Scientist: The target is UPF0235 protein CEP68_08655, from Alphaproteobacteria, with this sequence: MANLPIRLQPGAAADRIDGWATDAEGRPVLKVRVRARPIEGEANDALIRLLAKSLGVPKSSISVGRGGQSRSKMIVVQGLDDEELRSRLVDGLSGD

The starting minibinder is: QNPYSGFAKFPPEIQKQILEMGLFIQKKAKKDPKLQAEDFAFYDKVDDKDMYKGMKEFVKKIQ

Structure prediction before any mutation:
């Protein structure tokens, strides 16, 4: 299974993976925005749907681990290791 | 730690097949601007067996 640290911005104009950034502790975090209202269940569901399509994985392989009530979340993806997850993110972010 | 339990219920070889099909679909969708949101409706299926069936049908269609 793989772990993906997320910084989520709900209430945005679009659902989009913005790219990698650095948190306050110097750790990598993936910034993501979603159109869903800043209501925990709606934002998490929109995040899971966006990630499933972007990574090419079923929604049922994705869960919100740590931080389900905060903008800083740990996403868990079953069936992939960290390297496989990272590779799929690169493919999904490549616009060209 | 698994709010969606359907994926884990598949045998390991089917889990691998699902993930490989998903990767193939992801790469194909990037190259084909004519694919529409409704073409990916199988991802929205509540039952993962229905999702798997839809994935297989879609892969056959776009291969």
């Amino acid at each position: 299974m793989a772990n993906l640290p997320i910084r989520l911005q709900p209430g945005a104009a679009a659902d989009r993976i913005d790219g990698w950034a650095t948190d306050a502790e110097g750790r990598p975090v993936l910034k993501v925005r979603v159109r869903a209202r800043p209501i925990e269940g709606e934002a998490n569901d929109a995040l899971i749907r966006l990630l499933a399509k972007s990574l090419g994985v079923p929604k049922s392989s994705i869960s919100v681990g740590r931080g389900g009530q905060s903008r800083s979340k740990m996403i868990v993806v079953q069936g992939l290791d960290d390297e496989e997850l990272r590779s799929r993110l690169v493919d999904g972010l490549s616009g060209d | 730690q698994n709010p969606y339990s359907g994926f884990a219920k598949f045998p390991p070889e089917i889990q691998k097949q699902i993930l490989e099909m998903g990767l193939f679909i992801q790469k194909k969708a990037k190259k084909d601007p004519k694919l529409q949101a409704e073409d990916f409706a199988f991802y929205d299926k509540v039952d993962d067996k229905d999702m798997y069936k839809g994935m297989k049908e879609f892969v056959k269609k776009i291969q």

Colleague: Every structure and outcome here is computed rather than measured.

Scientist: Take Phe7Val. The binder's loop residue Phe7 rests against target Pro58, Ser60, Ser61 and Gln78, and its backbone hydrogen-bonds to Ser60. What happens?

Colleague: The modelled interface deteriorates sharply, so the starting design remains the parent, the best so far. The mutant has no reliable placement on the target. Valine is probably too short to cover the surface that the ring spans.

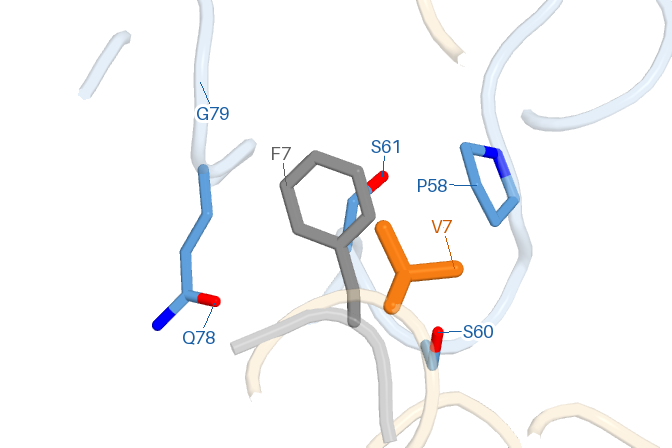
Phe7Val on the parent's pose, with the old side chain gray, the new one orange, and target Pro58, Ser60, Ser61 and Gln78 blue. Throughout, dashed lines are the polar contacts of just the one model drawn; a bond that most other predictions lack is treated as absent in the text.

Scientist: What about Gly22Glu? This glycine in the binder's first helix only grazes target Gly56 and Arg88.

Colleague: The calculation strongly disfavors it, and it is dropped. No convincing complex emerges. The helix may lie too close to the target here to admit a long, charged side chain.

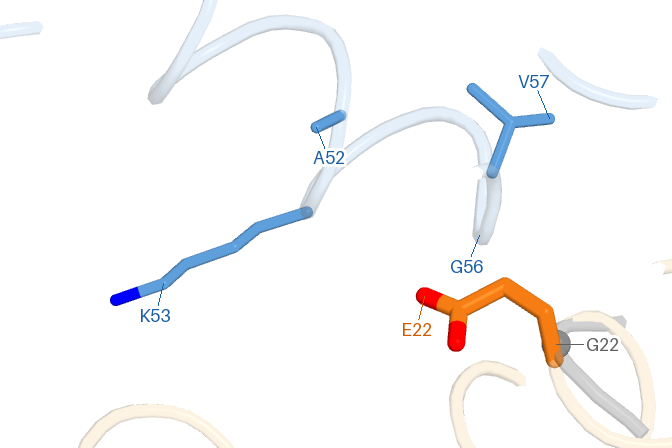
Gly22Glu overlaid on the parent's pose, with target Ala52, Lys53, Gly56 and Val57.

Scientist: And Asp44Glu, in the binder's second helix? The aspartate is just within reach of target Arg49, Lys53 and Lys59.

Colleague: The predicted effect is neutral, so Asp44 stays. The longer glutamate lies against Arg49 and forms salt bridges with both lysines. An acid suits this basic patch, but the added contacts bring no clear benefit.

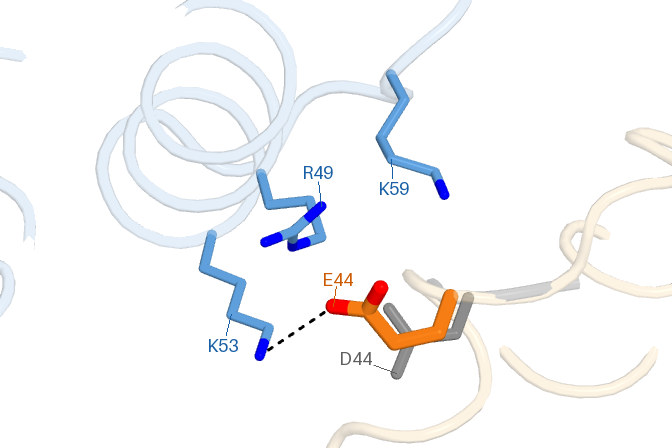
Asp44Glu beside target Arg49, Lys53 and Lys59.

Scientist: How does Gly22His fare, at the binder glycine that skims target Gly56 and Arg88?

Colleague: Predicted binding is greatly diminished, and glycine is kept. The complex is too uncertain to show contacts. Since histidine and glutamate differ chemically yet fare alike, lack of room is the likelier cause.

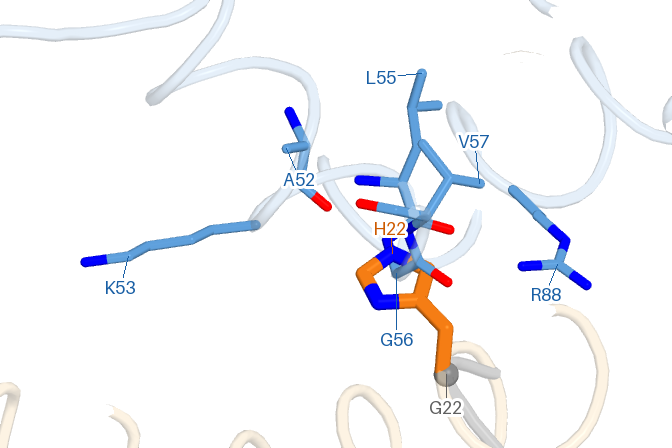
Gly22His overlaid on the parent's pose, with target Lys53, Gly56, Val57 and Arg88.

Scientist: Consider Leu19Ser. In the binder's first helix, Leu19 sits against target Val57 and Gly79, with its backbone hydrogen-bonded to Arg88.

Colleague: The predicted effect is strongly negative, and the parent stands. The binder cannot be placed with confidence, plausibly because small, polar serine gives up leucine's hydrophobic packing.

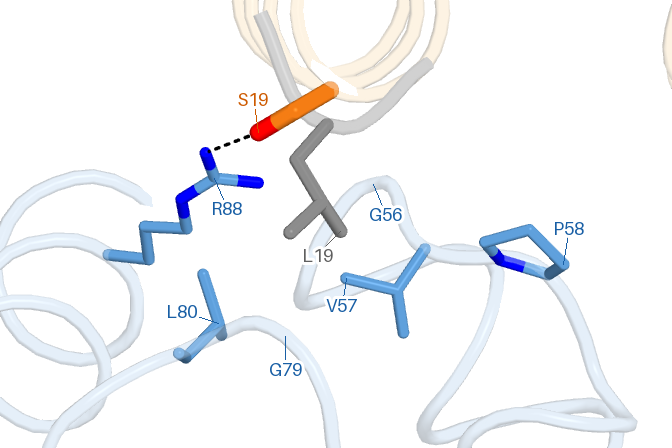
Leu19Ser with target Val57, Gly79, Leu80 and Arg88.

Scientist: Further along that helix is Gln26Tyr. The glutamine hydrogen-bonds to the target backbone at Ser54 and Arg88.

Colleague: This mutant is heavily disfavored by the calculation and set aside. It finds no dependable docking position. Glutamine's amide can donate and accept hydrogen bonds, and a bulky tyrosine probably cannot reproduce that geometry.

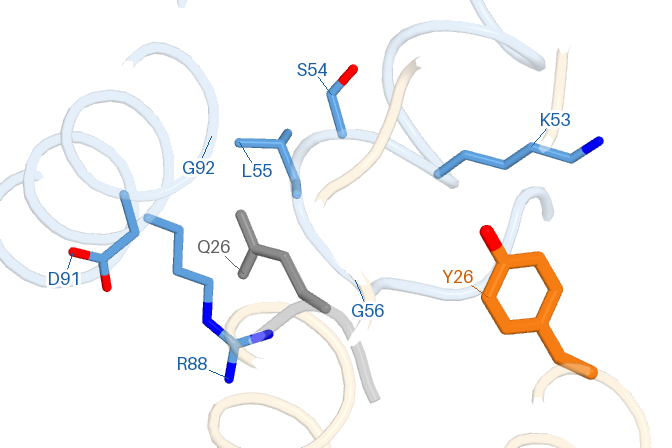
Gln26Tyr overlaid on the parent's pose, with target Ser54, Gly56, Arg88 and Asp91.

Scientist: What does Asp44Tyr do, where the binder's aspartate brushes target Arg49, Lys53 and Lys59?

Colleague: The modelled interface deteriorates badly, so aspartate remains. There is no trustworthy arrangement to inspect. Given that glutamate is tolerated, the cause could be the lost negative charge, the ring's bulk, or both.

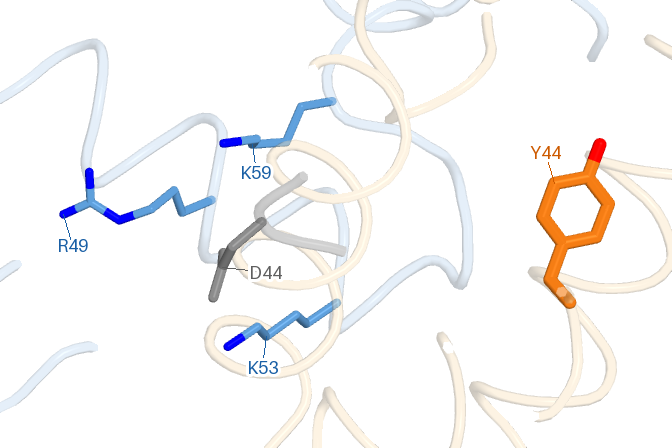
Asp44Tyr overlaid on the parent's pose, with target Arg49, Lys53 and Lys59.

Scientist: And Pro3Tyr? This proline in the binder's opening loop has no consistent contact with the target.

Colleague: The modelled interface improves, and this mutant becomes the parent. Tyr3 hydrogen-bonds to target Asn44 and lies against Asn44, Ile48 and Val64. Elsewhere, binder Tyr43 meets target Gly56, and binder Asp44 gains a salt bridge with target Lys53. The benefit might come from the ring's contacts or from freeing the loop of proline.

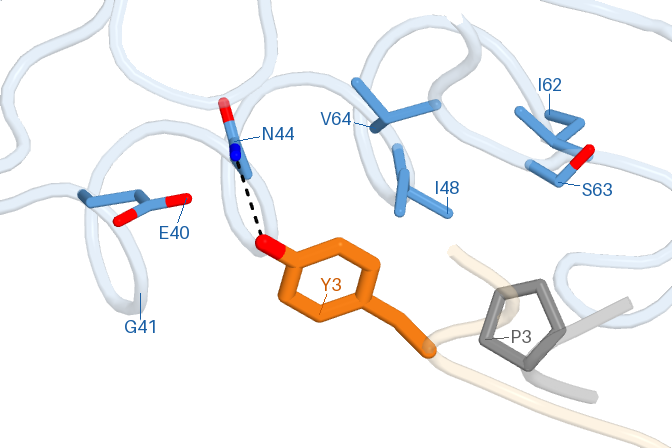
Pro3Tyr with target Asn44, Ile48 and Val64.

Scientist: Then what about Tyr3Lys, replacing the ring that touches target Asn44, Ile48 and Val64?

Colleague: Predicted binding is essentially unchanged, and Tyr3 is retained. Lys3 makes no lasting target contact, so the tyrosine's contacts seem dispensable. Removing proline may be what matters.

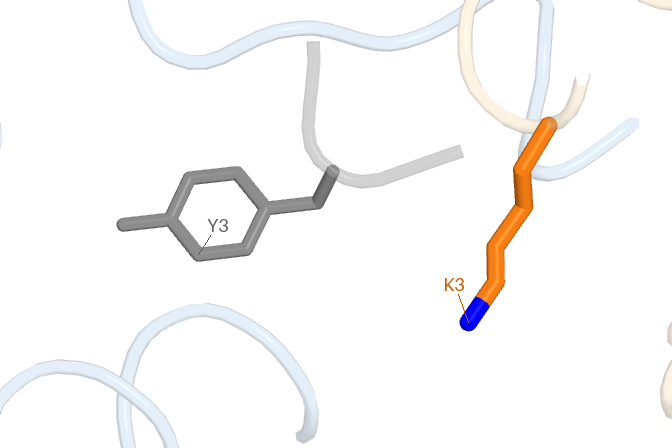
Tyr3Lys with the parent overlaid on the mutant's pose and no target residue near enough to draw.

Scientist: Take Asp39Lys, in the binder's second helix. The aspartate has no stable partner on the target.

Colleague: The calculation favors it, and Lys39 joins Tyr3 in the parent. The lysine hydrogen-bonds to the backbone of target Lys53. Binder Phe40 now leans on that same residue, and binder Tyr43 hydrogen-bonds to the backbone of target Gly56. Binder Lys30 trades a hydrogen bond to the backbone of target Asp91 for a salt bridge with it, while binder Leu19 loses a contact with target Leu80. Lysine can donate a hydrogen bond to a backbone carbonyl, unlike charged aspartate, which may help seat the helix.

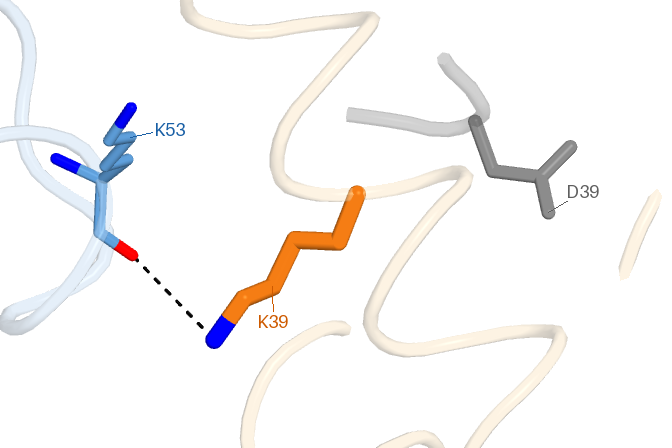
Asp39Lys beside target Lys53, with the parent overlaid on the mutant's pose.

Scientist: How about Phe7Asn? The binder's ring still covers target Pro58, Ser60, Ser61 and Gln78.

Colleague: It is predicted to diminish binding, so Phe7 stays. Asn7 only brushes Ser60, and the binder shifts. Its Phe10 moves onto target Pro58, and its Lys39 loses the bond to target Lys53. As with valine, a smaller side chain seems unable to replace the broad ring.

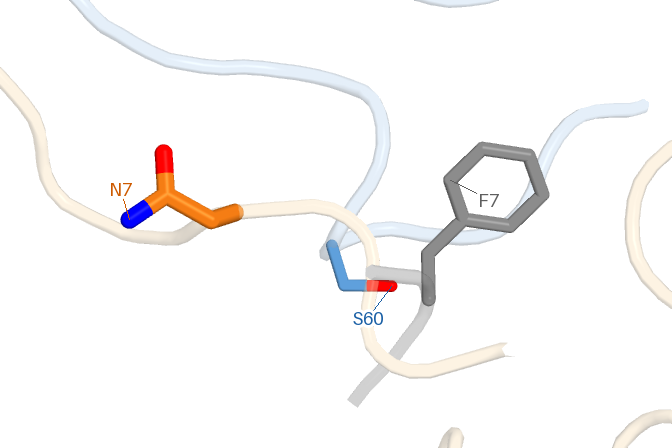
Phe7Asn beside target Ser60, with the parent overlaid on the mutant's pose.

Scientist: And Lys39Leu, at the binder lysine that bonds to the backbone of target Lys53?

Colleague: The predicted effect is large and negative, and lysine is kept. Leu39 has no persistent target contact. Binder Gln26 loses its bond to the target's Arg88 backbone, binder Lys30 its salt bridge with target Asp91, and binder Tyr43 its contact with target Lys53. Some packing is gained, including binder Leu19 against target Leu80. Leucine's side chain cannot hydrogen-bond, and that loss may unsettle the wider polar network.

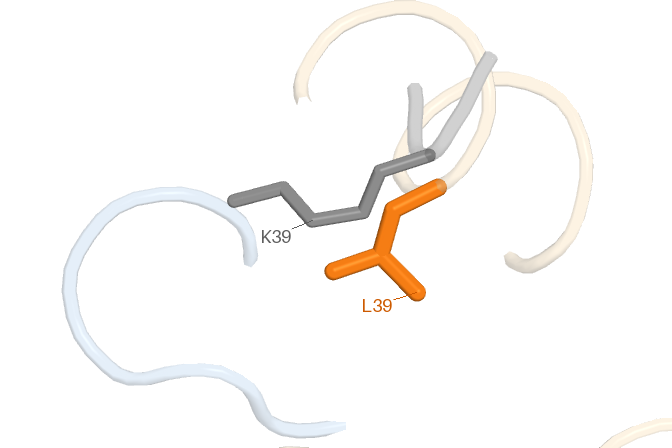
Lys39Leu with the parent overlaid on the mutant's pose and no target residue within drawing range.

Scientist: What of Leu23Phe? This leucine in the binder's first helix rests on target Arg88.

Colleague: The modelled interface deteriorates, leaving the parent as it is. Phe23 also rests on Arg88, so the contacts do not explain the difference.

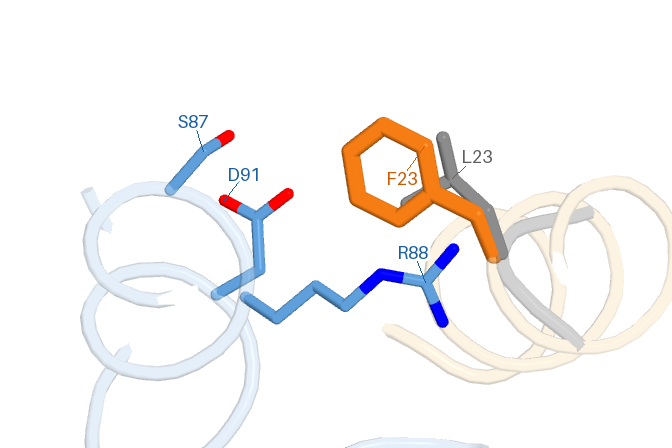
Leu23Phe with target Ser87, Arg88 and Asp91.

Scientist: Consider Leu19Glu, where the binder's leucine meets target Val57 and Gly79.

Colleague: The calculation disfavors it by a wide margin, and it is discarded. No credible complex is predicted. Placing a charge against this largely nonpolar patch is probably costly.

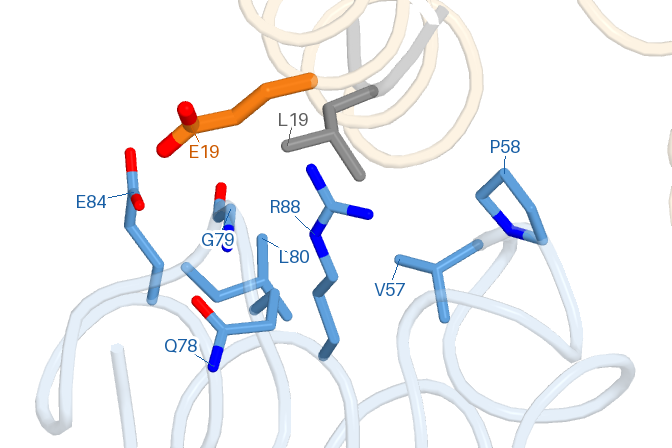
Leu19Glu with target Val57, Gly79, Leu80 and Glu84.

Scientist: And Leu19Trp, at that same contact with target Val57 and Gly79?

Colleague: Expected binding falls steeply, so Leu19 remains. The placement is again uncertain. Tryptophan is hydrophobic but probably too large. Together with serine and glutamate, it suggests that both size and nonpolar character matter here.

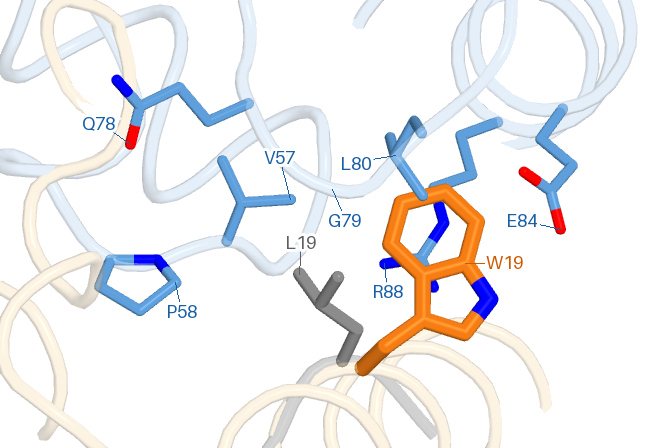
Leu19Trp overlaid on the parent's pose, with target Val57, Gly79, Leu80 and Arg88.

Scientist: What happens with Met55Ser? This methionine in the binder's third helix makes only glancing contact with target Gly56.

Colleague: It is predicted to boost binding and is carried forward. Ser55 has no regular target contact itself. However, binder Tyr4 gains packing against target Asp45, and binder Leu19 regains target Leu80. Binder Asp44 switches its salt bridge from target Lys53 to Arg49, while binder Asp48 loses hydrogen bonds to the target backbone at Lys59 and Ser60. The effect looks indirect, with the smaller side chain perhaps letting the binder settle differently.

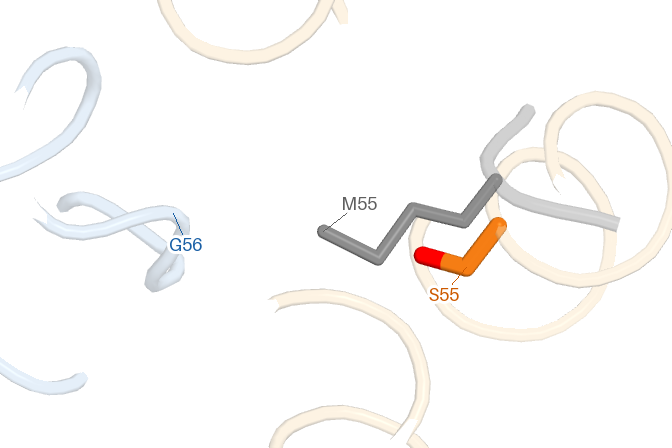
Met55Ser beside target Gly56.

Scientist: Which design is best overall?

Colleague: Pro3Tyr + Asp39Lys + Met55Ser. The calculation favors it far above the start, and its interface is confidently predicted. Its sequence is: QNYYSGFAKFPPEIQKQILEMGLFIQKKAKKDPKLQAEKFAFYDKVDDKDMYKGSKEFVKKIQ

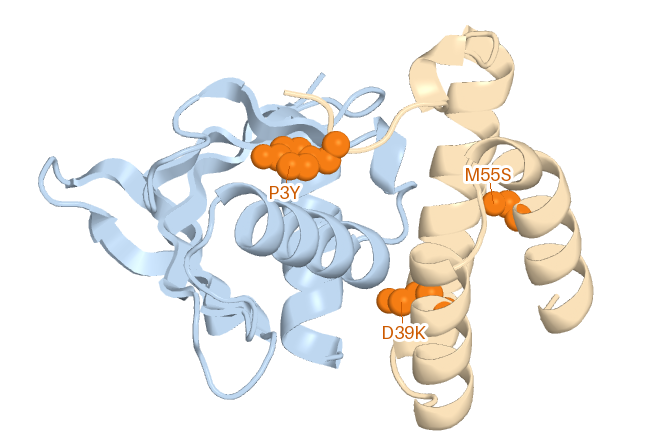
The whole final complex, with the target pale blue, the binder pale orange, and the side chains from Pro3Tyr + Asp39Lys + Met55Ser as orange spheres.

Scientist: So what does this target want from a binder?

Colleague: The predictions favor closely fitted nonpolar packing around target Val57 and Pro58. That means a broad ring at binder position 7 and leucine at 19, with binder Ile18 and Met51 also touching Pro58. They prefer glycine at binder position 22, and leucine over phenylalanine at 23.

Around that core, they favor side chains that hydrogen-bond to the target's backbone, namely binder Gln26 and Lys39. Either acid serves at binder position 44, facing the target's basic patch. Tyrosine or lysine does better than proline at binder position 3, and serine better than methionine at 55, both possibly for indirect reasons.

The predictions argue against shrinking the binder's Phe7, making position 19 polar or oversized, adding bulk at 22, putting tyrosine at 26 or 44, or replacing Lys39 with leucine. Extra contacts alone do not guarantee a better modelled interface.